The target is a transcriptional repressor from the Terrabacteria group.

Target sequence: MVNAEELREALRERGLRMTPQRQLILDAIASMRGHISVDQVHQYVVRQFPDVHITTVYRTLEVLEELGVVRHAHFHDGVAQYQRTDEPPHQHMVCVGCGADTELDLEILEPLASELMRRYHFKADLAHTAIVGRCAACQVPE

Starting nanobody, numbered sequentially: DVQLQASGGGSVQAGGSLRLSCVASQNLSPNALMGWYRQVPGSQRERVALINIYGTIYAGSVEGRFTISRDNAKNSIYLQMNNLKPEDSAVYYCRALEGRKYWGQGTQVTVSS

This is the structural model for those sequences.
């Protein structure tokens, strides 16, 4: 596990100066769990520190991804989502009727990944997938 | 392992000024991120300003009124507080962002209307 001092040194070696602005962004990311977007990080910091620039947030997340501290997770509407690599992967079922969110056992998705490879030669990345549908309560006919 | 102790607080009327000082127990690296923080009883500490060799940044609530500065020869950082408001009343602390979280005793600033 890379400690905070080693992370700061690695960023500096990649040509990033550890400005006060960048430190605020790193602290915000460290306090976040789950999916992390550039807008969420920026809004978290700018509430108290309005001079933090969104472009610095973009660059910081890109470098953290290059270093393997976060991973890029795609989600709907093209907005880049990240997740810290020290968190386990999560898959969810989300009900469109009531919004219920249920975590999936990874074993359930393994046969799907295998079939996608077998039929389409598509290597699925299901680590950060939401499966959208209707729960039992929301399936009830009108 | 750097210990920092804030001083220079006091009572002042709204619109007045105070200058806080913070002296380090050891030489400060030019790259060390240093900060001023404040806390009102019953609230969490909040960051007021940060400084290192690459620049400064201020909380929006104090920008334009407060100035953080650093004197490496004296191992010190300062907070010049101008146009003080009653909302600035708090215990003020300084610390290095690297290393252990040691807050020490702060310095009380009281601004009366």
């Amino acid at each position: 596990m890379v400690n905070a001092e080693e992370l700061r040194e690695a960023l500096r070696e990649r040509g990033l100066r550890m400005t006060p602005q960048r430190q605020l962004i790193l602290d915000a990311i460290a306090s976040m769990r789950g999916h992390i977007s550039v807008d969420q990080v920026h809004q978290y910091v700018v509430r108290q520190f309005p001079d933090v620039h969104i472009t610095t947030v973009y660059r910081t997340l890109e470098v953290l991804e290059e270093l393997g501290v976060v991973r890029h997770a795609h989600f709907h509407d093209g907005v880049a989502q990240y997740q810290r690599t020290d968190e386990p992967p999560h898959q969810h079922m989300v009900c469109v009727g009531c919004g219920a969110d249920t975590e999936l056992d990874l074993e359930i998705l393994e046969p799907l990944a295998s079939e996608l490879m077998r039929r389409y030669h598509f290597k699925a990345d299901l680590a950060h997938t939401a499966i959208v549908g209707r729960c039992a309560a929301c399936q009830v006919p009108e | 392992d750097v210990q920092l102790q804030a001083s220079g607080g006091g009572s002042v009327q709204a619109g007045g000024s105070l200058r806080l000082s913070c002296v380090a127990s050891q030489n400060l690296s030019p790259n060390a991120l240093m900060g001023w923080y404040r806390q009102v009883p019953g609230s969490q500490r909040e960051r007021v300003a940060l400084i290192n060799i690459y620049g400064t940044i201020y909380a929006g609530s104090v920008e334009g009124r407060f100035t953080i500065s650093r004197d490496n020869a004296k191992n010190s950082i300062y907070l010049q507080m101008n146009n003080l408001k009653p909302e600035d009343s708090a215990v003020y602390y300084c610390r290095a962002l690297e290393g252990r979280k040691y807050w020490g005793q702060g310095t009380q600033v009281t601004v009366s209307s």

None of these binders has been made or tested; all structures and binding effects are computed.

## Round 1

Are N52V and Y58M likely to strengthen binding?

Result: No, they probably weaken it greatly, and no reliable pose emerges. In the binder's CDR2, N52 hydrogen-bonds to the backbone of target M18, while Y58 only grazes the target. Valine's side chain cannot hydrogen-bond, which may explain the loss. The starting nanobody remains the working design.

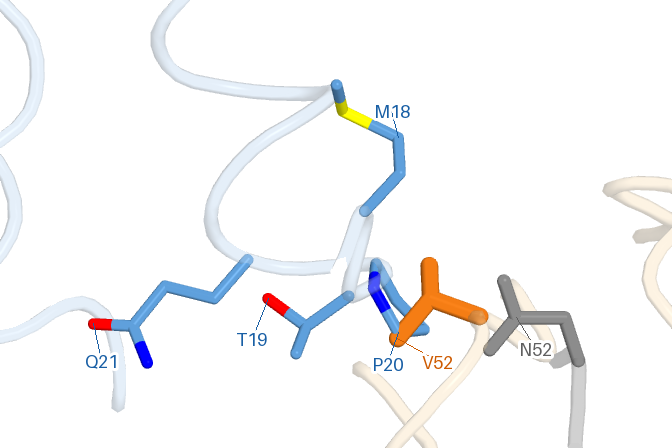
N52V overlaid on the earlier pose near target M18 and T19, with the old side chain gray, the new orange and target residues blue. Dashes in these pictures mark polar contacts in a single prediction; the discussion ignores those that don't recur across predictions.

## Round 2

Is binding impaired by L33F, L50F and L97F?

Result: Yes, severely, the prediction says. These leucines, one in each CDR, cover target P20, Q23 and L24. Rigid rings may crowd that patch, but the variant has no dependable placement to confirm it.

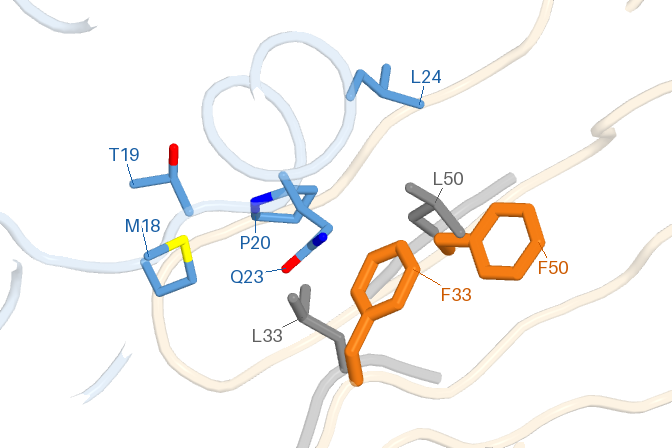
L33F and L50F overlaid near target P20, Q23 and L24.

## Round 3

How do Y54F, A59Q and L97Y affect complex formation?

Result: It is predicted to be strongly disfavoured. Binder Y54 rests against target R17 and T19, A59 against F49, and L97 against Q23. A hydroxyl is lost and two positions grow larger and more polar, but with the pose uncertain, none can be singled out.

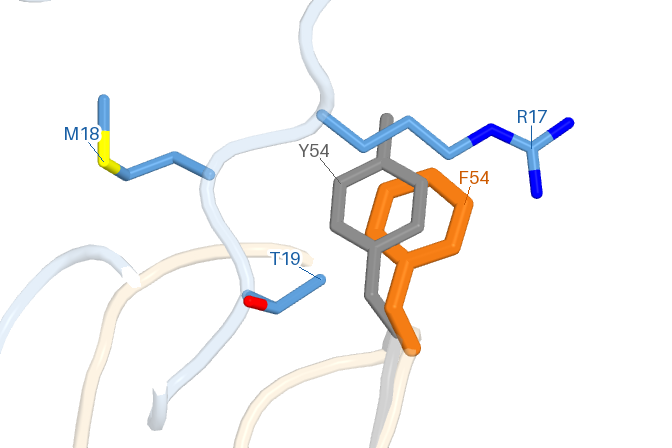
Y54F overlaid near target R17 and T19.

## Round 4

Could you say whether Y54L with L97S is favourable for binding?

Result: No, it is predicted to be highly unfavourable, with no settled pose. Both side chains shrink, possibly leaving gaps beside target R17, T19 and Q23.

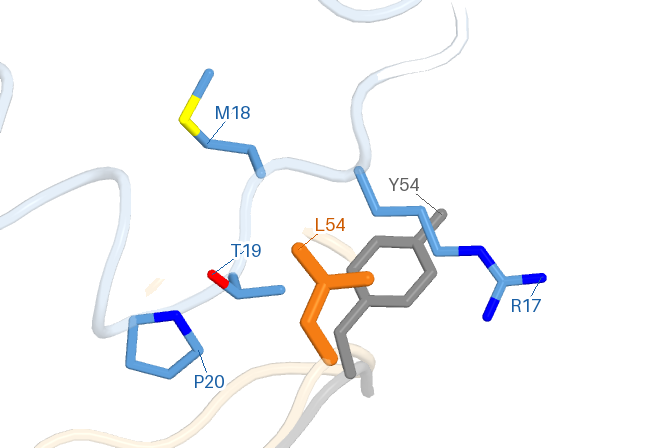
Y54L overlaid near target R17 and T19.

## Round 5

Would a variant with N52W and I57Y outcompete the working design?

Result: No, it is expected to lose badly. Binder I57 nestles among target P20, Q21, L24, F49 and D51. Tyrosine may be too big there, and tryptophan may disrupt the bond from position 52 to target M18. The model cannot place this variant reliably.

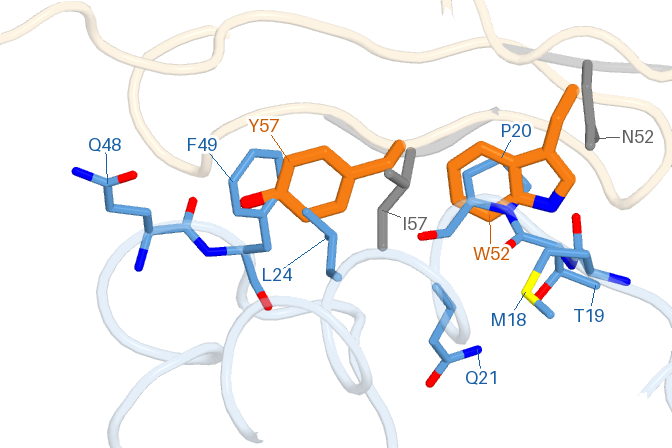
I57Y and N52W overlaid near target M18, P20, L24 and F49.

## Round 6

Are L50M, I57V and A59L likely to strengthen binding?

Result: Yes, likely, and this becomes the working design. All three lie in CDR2. M50 keeps target P20 and L24 and also reaches Q23. The smaller V57 lets go of target D51 but retains its other neighbours, while L59 adds target Q48 to its F49 contact. Binder T56 also gains a backbone hydrogen bond to target Q21. Together, these nonpolar side chains seem to fit the largely hydrophobic patch better.

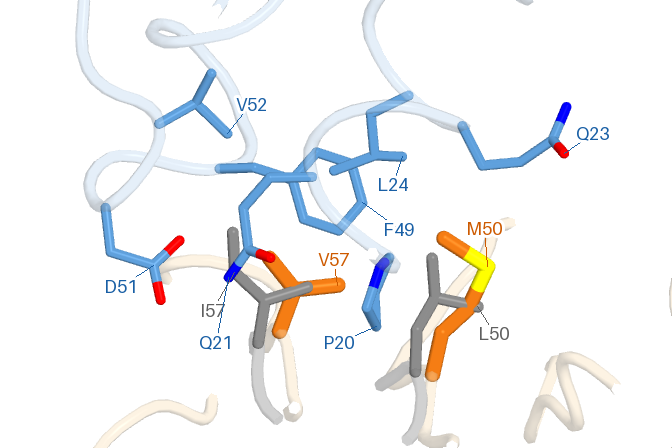
I57V and L50M beside target P20, Q21, Q23, L24 and F49.

## Round 7

Is binding impaired by L33Y, Y54L and G55E?

Result: Yes, predicted binding falls sharply and the pose becomes uncertain. A ring again replaces the leucine against target P20 and Q23, and position 54 shrinks beside R17. Binder G55 just brushes target P20, where a charged side chain may be unwelcome.

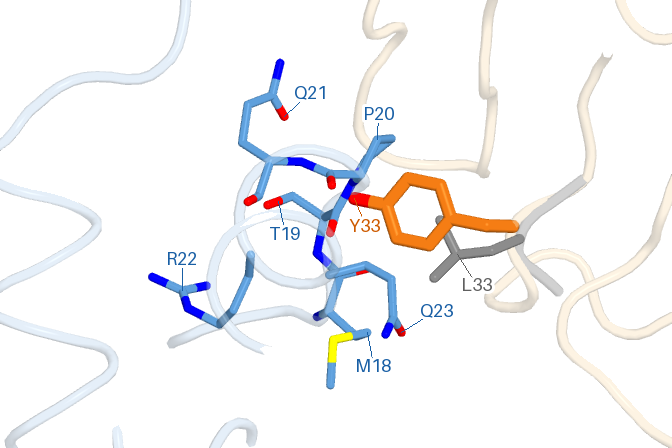
L33Y overlaid near target P20 and Q23.

## Round 8

How do T56V and Y58R affect complex formation?

Result: It is predicted to be heavily disfavoured, with no trustworthy pose. Binder T56 bonds to target Q21 through backbone, which valine could also do, and Y58 only skims target Q48, F49 and P50. These contacts do not explain the loss.

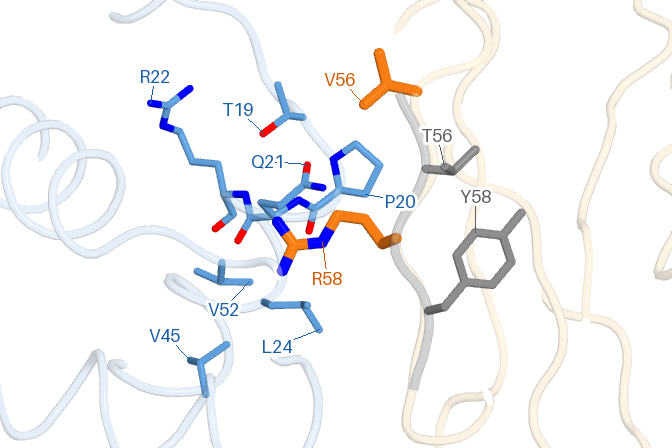
Y58R and T56V overlaid near target Q21 and L24.

## Round 9

Is the combination of M50W, Y54Q and G55V favourable for binding?

Result: No, it is modelled as very unfavourable, and its placement is unclear. Tryptophan may overfill the space M50 occupies against target P20, Q23 and L24. The loss of the ring at 54 or of glycine's flexibility at 55 could also contribute.

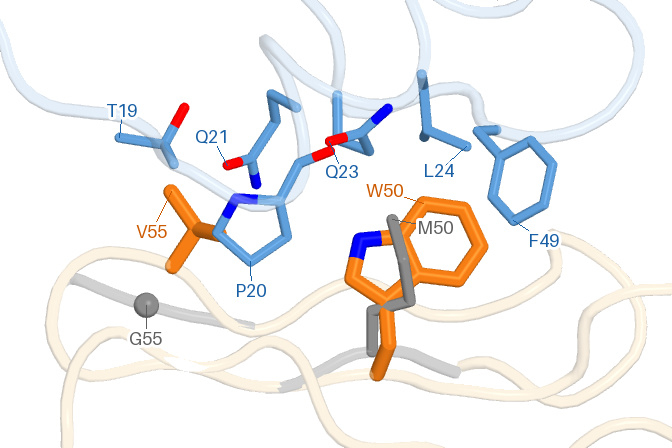
M50W and G55V overlaid near target P20, Q23 and L24.

## Round 10

Would a variant with I51W, T56A and L59F outcompete the working design?

Result: No, it would plausibly lose by a wide margin; no convincing pose is found. Binder I51 hardly meets target P20, so tryptophan might instead disturb the nanobody's own fold. Alanine may alter the loop by target Q21, and phenylalanine may crowd Q48 and F49.

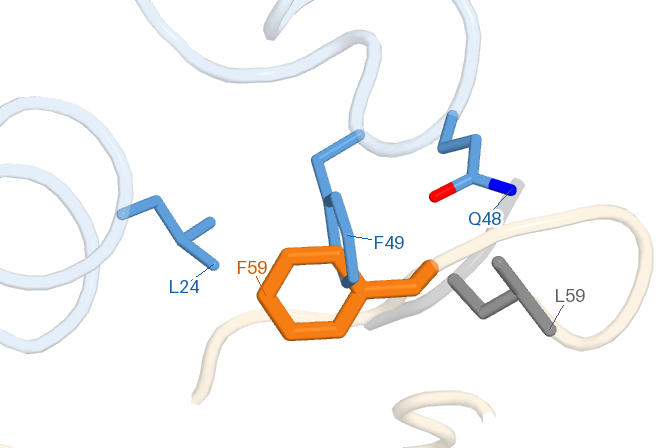
L59F overlaid near target Q48 and F49.

## Round 11

Are L33V, G55Y and E98Q likely to strengthen binding?

Result: No, they probably weaken it greatly, leaving the pose unresolved. Valine shortens the reach toward target P20 and Q23, tyrosine adds bulk by P20, and CDR3 loses a negative charge on the fringe of target R8. Any of these could matter.

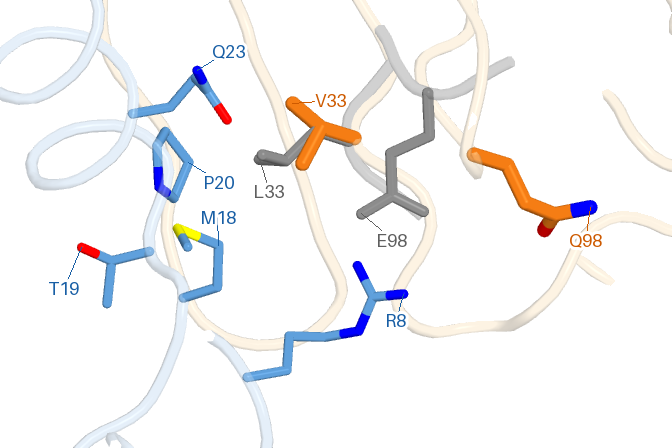
L33V and E98Q overlaid near target R8, P20 and Q23.

## Round 12

Is binding impaired by L33M and Y54D?

Result: Not at all; it is predicted to be enhanced, and both replacements join the working design. M33 still meets target P20 and Q23, and D54 still meets R17 and T19, so the contacts alone do not explain the gain. Flexible methionine may fit more comfortably, and aspartate may suit the positive R17, though no salt bridge appears.

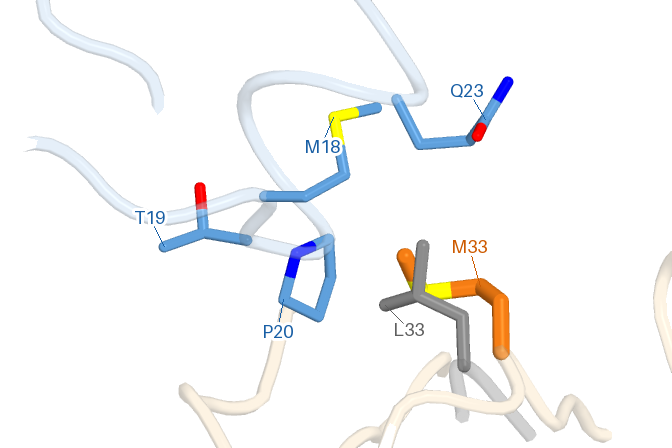
L33M beside target P20 and Q23.

## Round 13

How do N31E, V57W and Y58I affect complex formation?

Result: It is predicted to be strongly disfavoured. Binder E31, in CDR1, moves into contact with target R8 and forms a salt bridge with R12, while binder E98 pairs with R8. W57 bonds to the backbone of target Q48 but loses P20 and Q21, and I58 makes no steady contact. Also gone are the binder's T56 bond to target Q21, its R47 contact with F49 and its L59 contact with Q48. Gains at the edge apparently cannot offset a disturbed centre.

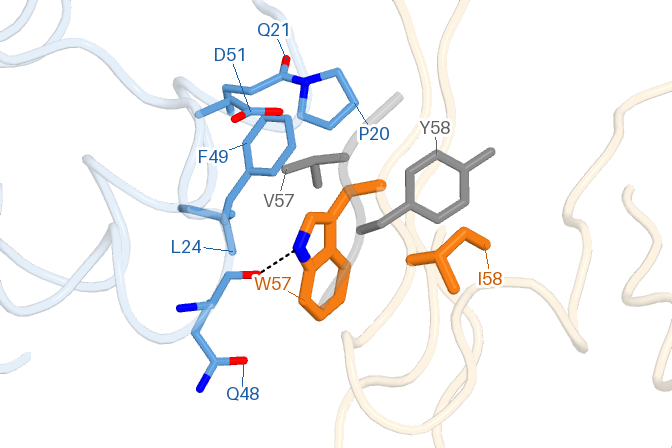
V57W and Y58I near target L24, Q48 and F49.

## Round 14

Could you say whether T56I with V57D is favourable for binding?

Result: No, it is computed to be highly unfavourable, without a dependable pose. Aspartate puts a charge where V57 sits among target P20, L24 and F49, which is probably costly. Isoleucine may also unsettle the loop by target Q21.

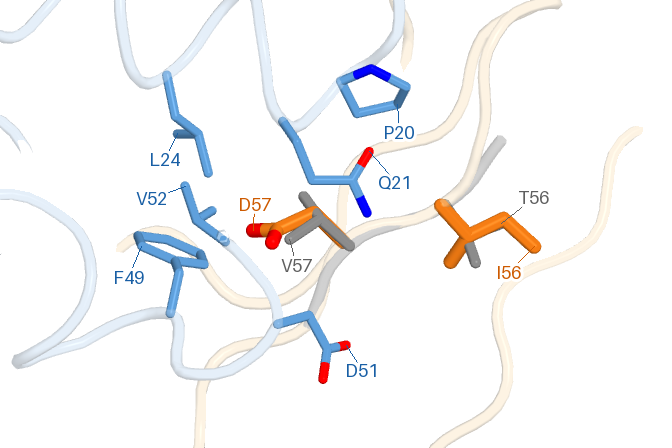
V57D and T56I overlaid near target P20, Q21, L24 and F49.

## Round 15

Would a variant with M33W, G55W and L59I outcompete the working design?

Result: No, it is expected to fall far behind, and cannot be positioned reliably. Two tryptophans flanking target P20 may be too bulky, while isoleucine reshapes the side chain against target Q48.

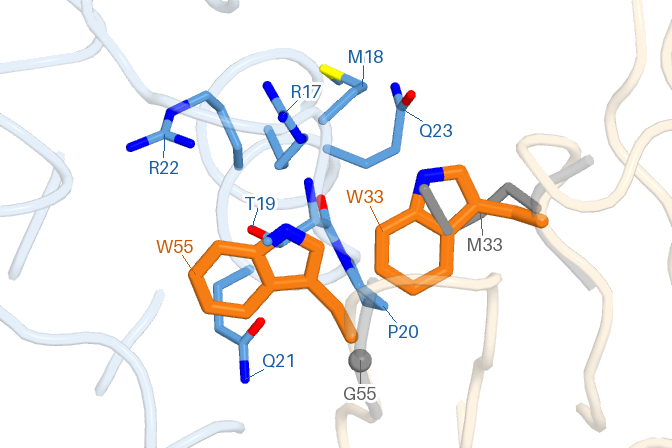
M33W and G55W overlaid near target T19, P20 and Q23.

## Round 16

Are D54G and L97V likely to strengthen binding?

Result: No, they probably weaken it a great deal, and the pose is uncertain. Glycine removes the side chain against target R17 and T19, and valine may fall short of target Q23.

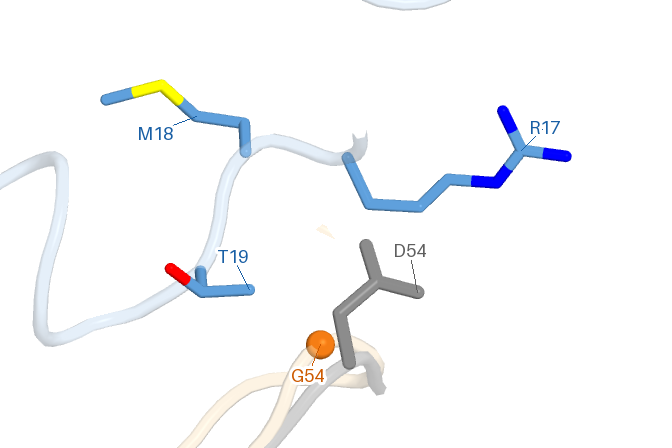
D54G overlaid near target R17 and T19.

## Round 17

Is binding impaired by M33V, L59A and L97I?

Result: Yes, predicted binding is badly impaired, although many contacts persist. V33 and I97 keep their target partners, A59 trades target Q48 for F49, and binder D54 loses target T19. A new salt bridge from binder E98 to target R8 does not compensate. Shorter or differently branched side chains may fit the same neighbours less snugly.

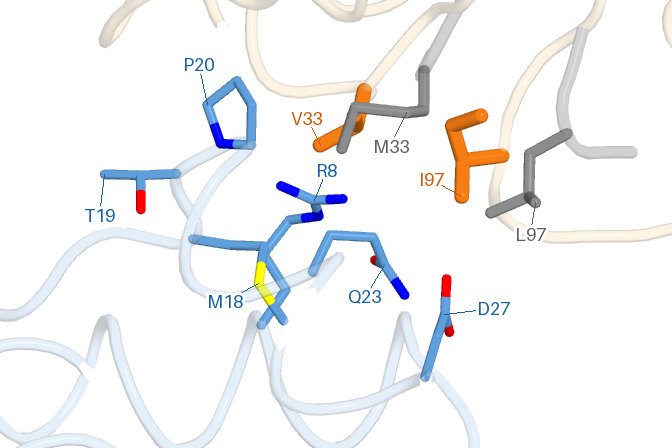
M33V and L97I beside target P20 and Q23.

## Round 18

How do N31R, M50R and G55V affect complex formation?

Result: It is predicted to be strongly disfavoured, with no credible pose. Binder R31 may repel target R8, R50 brings charge to the nonpolar P20 and L24, and V55 may strain the loop.

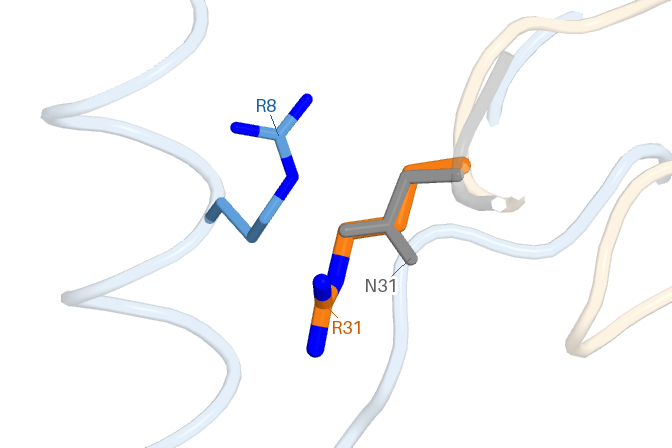
N31R overlaid near target R8.

## What the target wants

The best design comes from round 12 and carries L33M, L50M, Y54D, I57V and A59L. It is predicted to bind far better than the start, with moderate confidence in its interface.

Final sequence: DVQLQASGGGSVQAGGSLRLSCVASQNLSPNAMMGWYRQVPGSQRERVAMINIDGTVYLGSVEGRFTISRDNAKNSIYLQMNNLKPEDSAVYYCRALEGRKYWGQGTQVTVSS

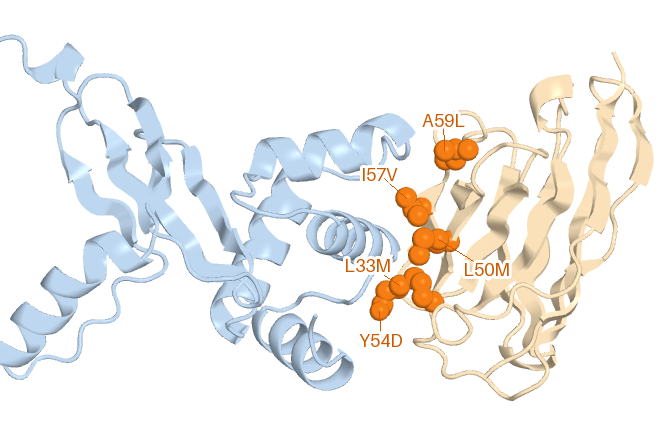
The final complex, with the target pale blue, the binder pale orange and the changed side chains as orange spheres.

The predictions favour moderately sized, nonaromatic hydrophobic side chains over target P20, Q23, L24, Q48 and F49: methionine at binder positions 33 and 50, valine at 57, and leucine at 59 and 97. Around them, they favour D54 beside target R17 and T19, N52 bonding to target M18, and T56 with its backbone bond to target Q21. The binder's framework contributes too: R47 forms a salt bridge with target D27, and G60 a backbone hydrogen bond with target Q48. Binder E63 remains near the like-charged target D51, an untested liability.

The predictions argue against aromatic rings at those hydrophobic positions, charges at 50 or 57, replacing G55, and trading central contacts for peripheral salt bridges. Every round changes several residues at once, so these preferences are inferences from combinations.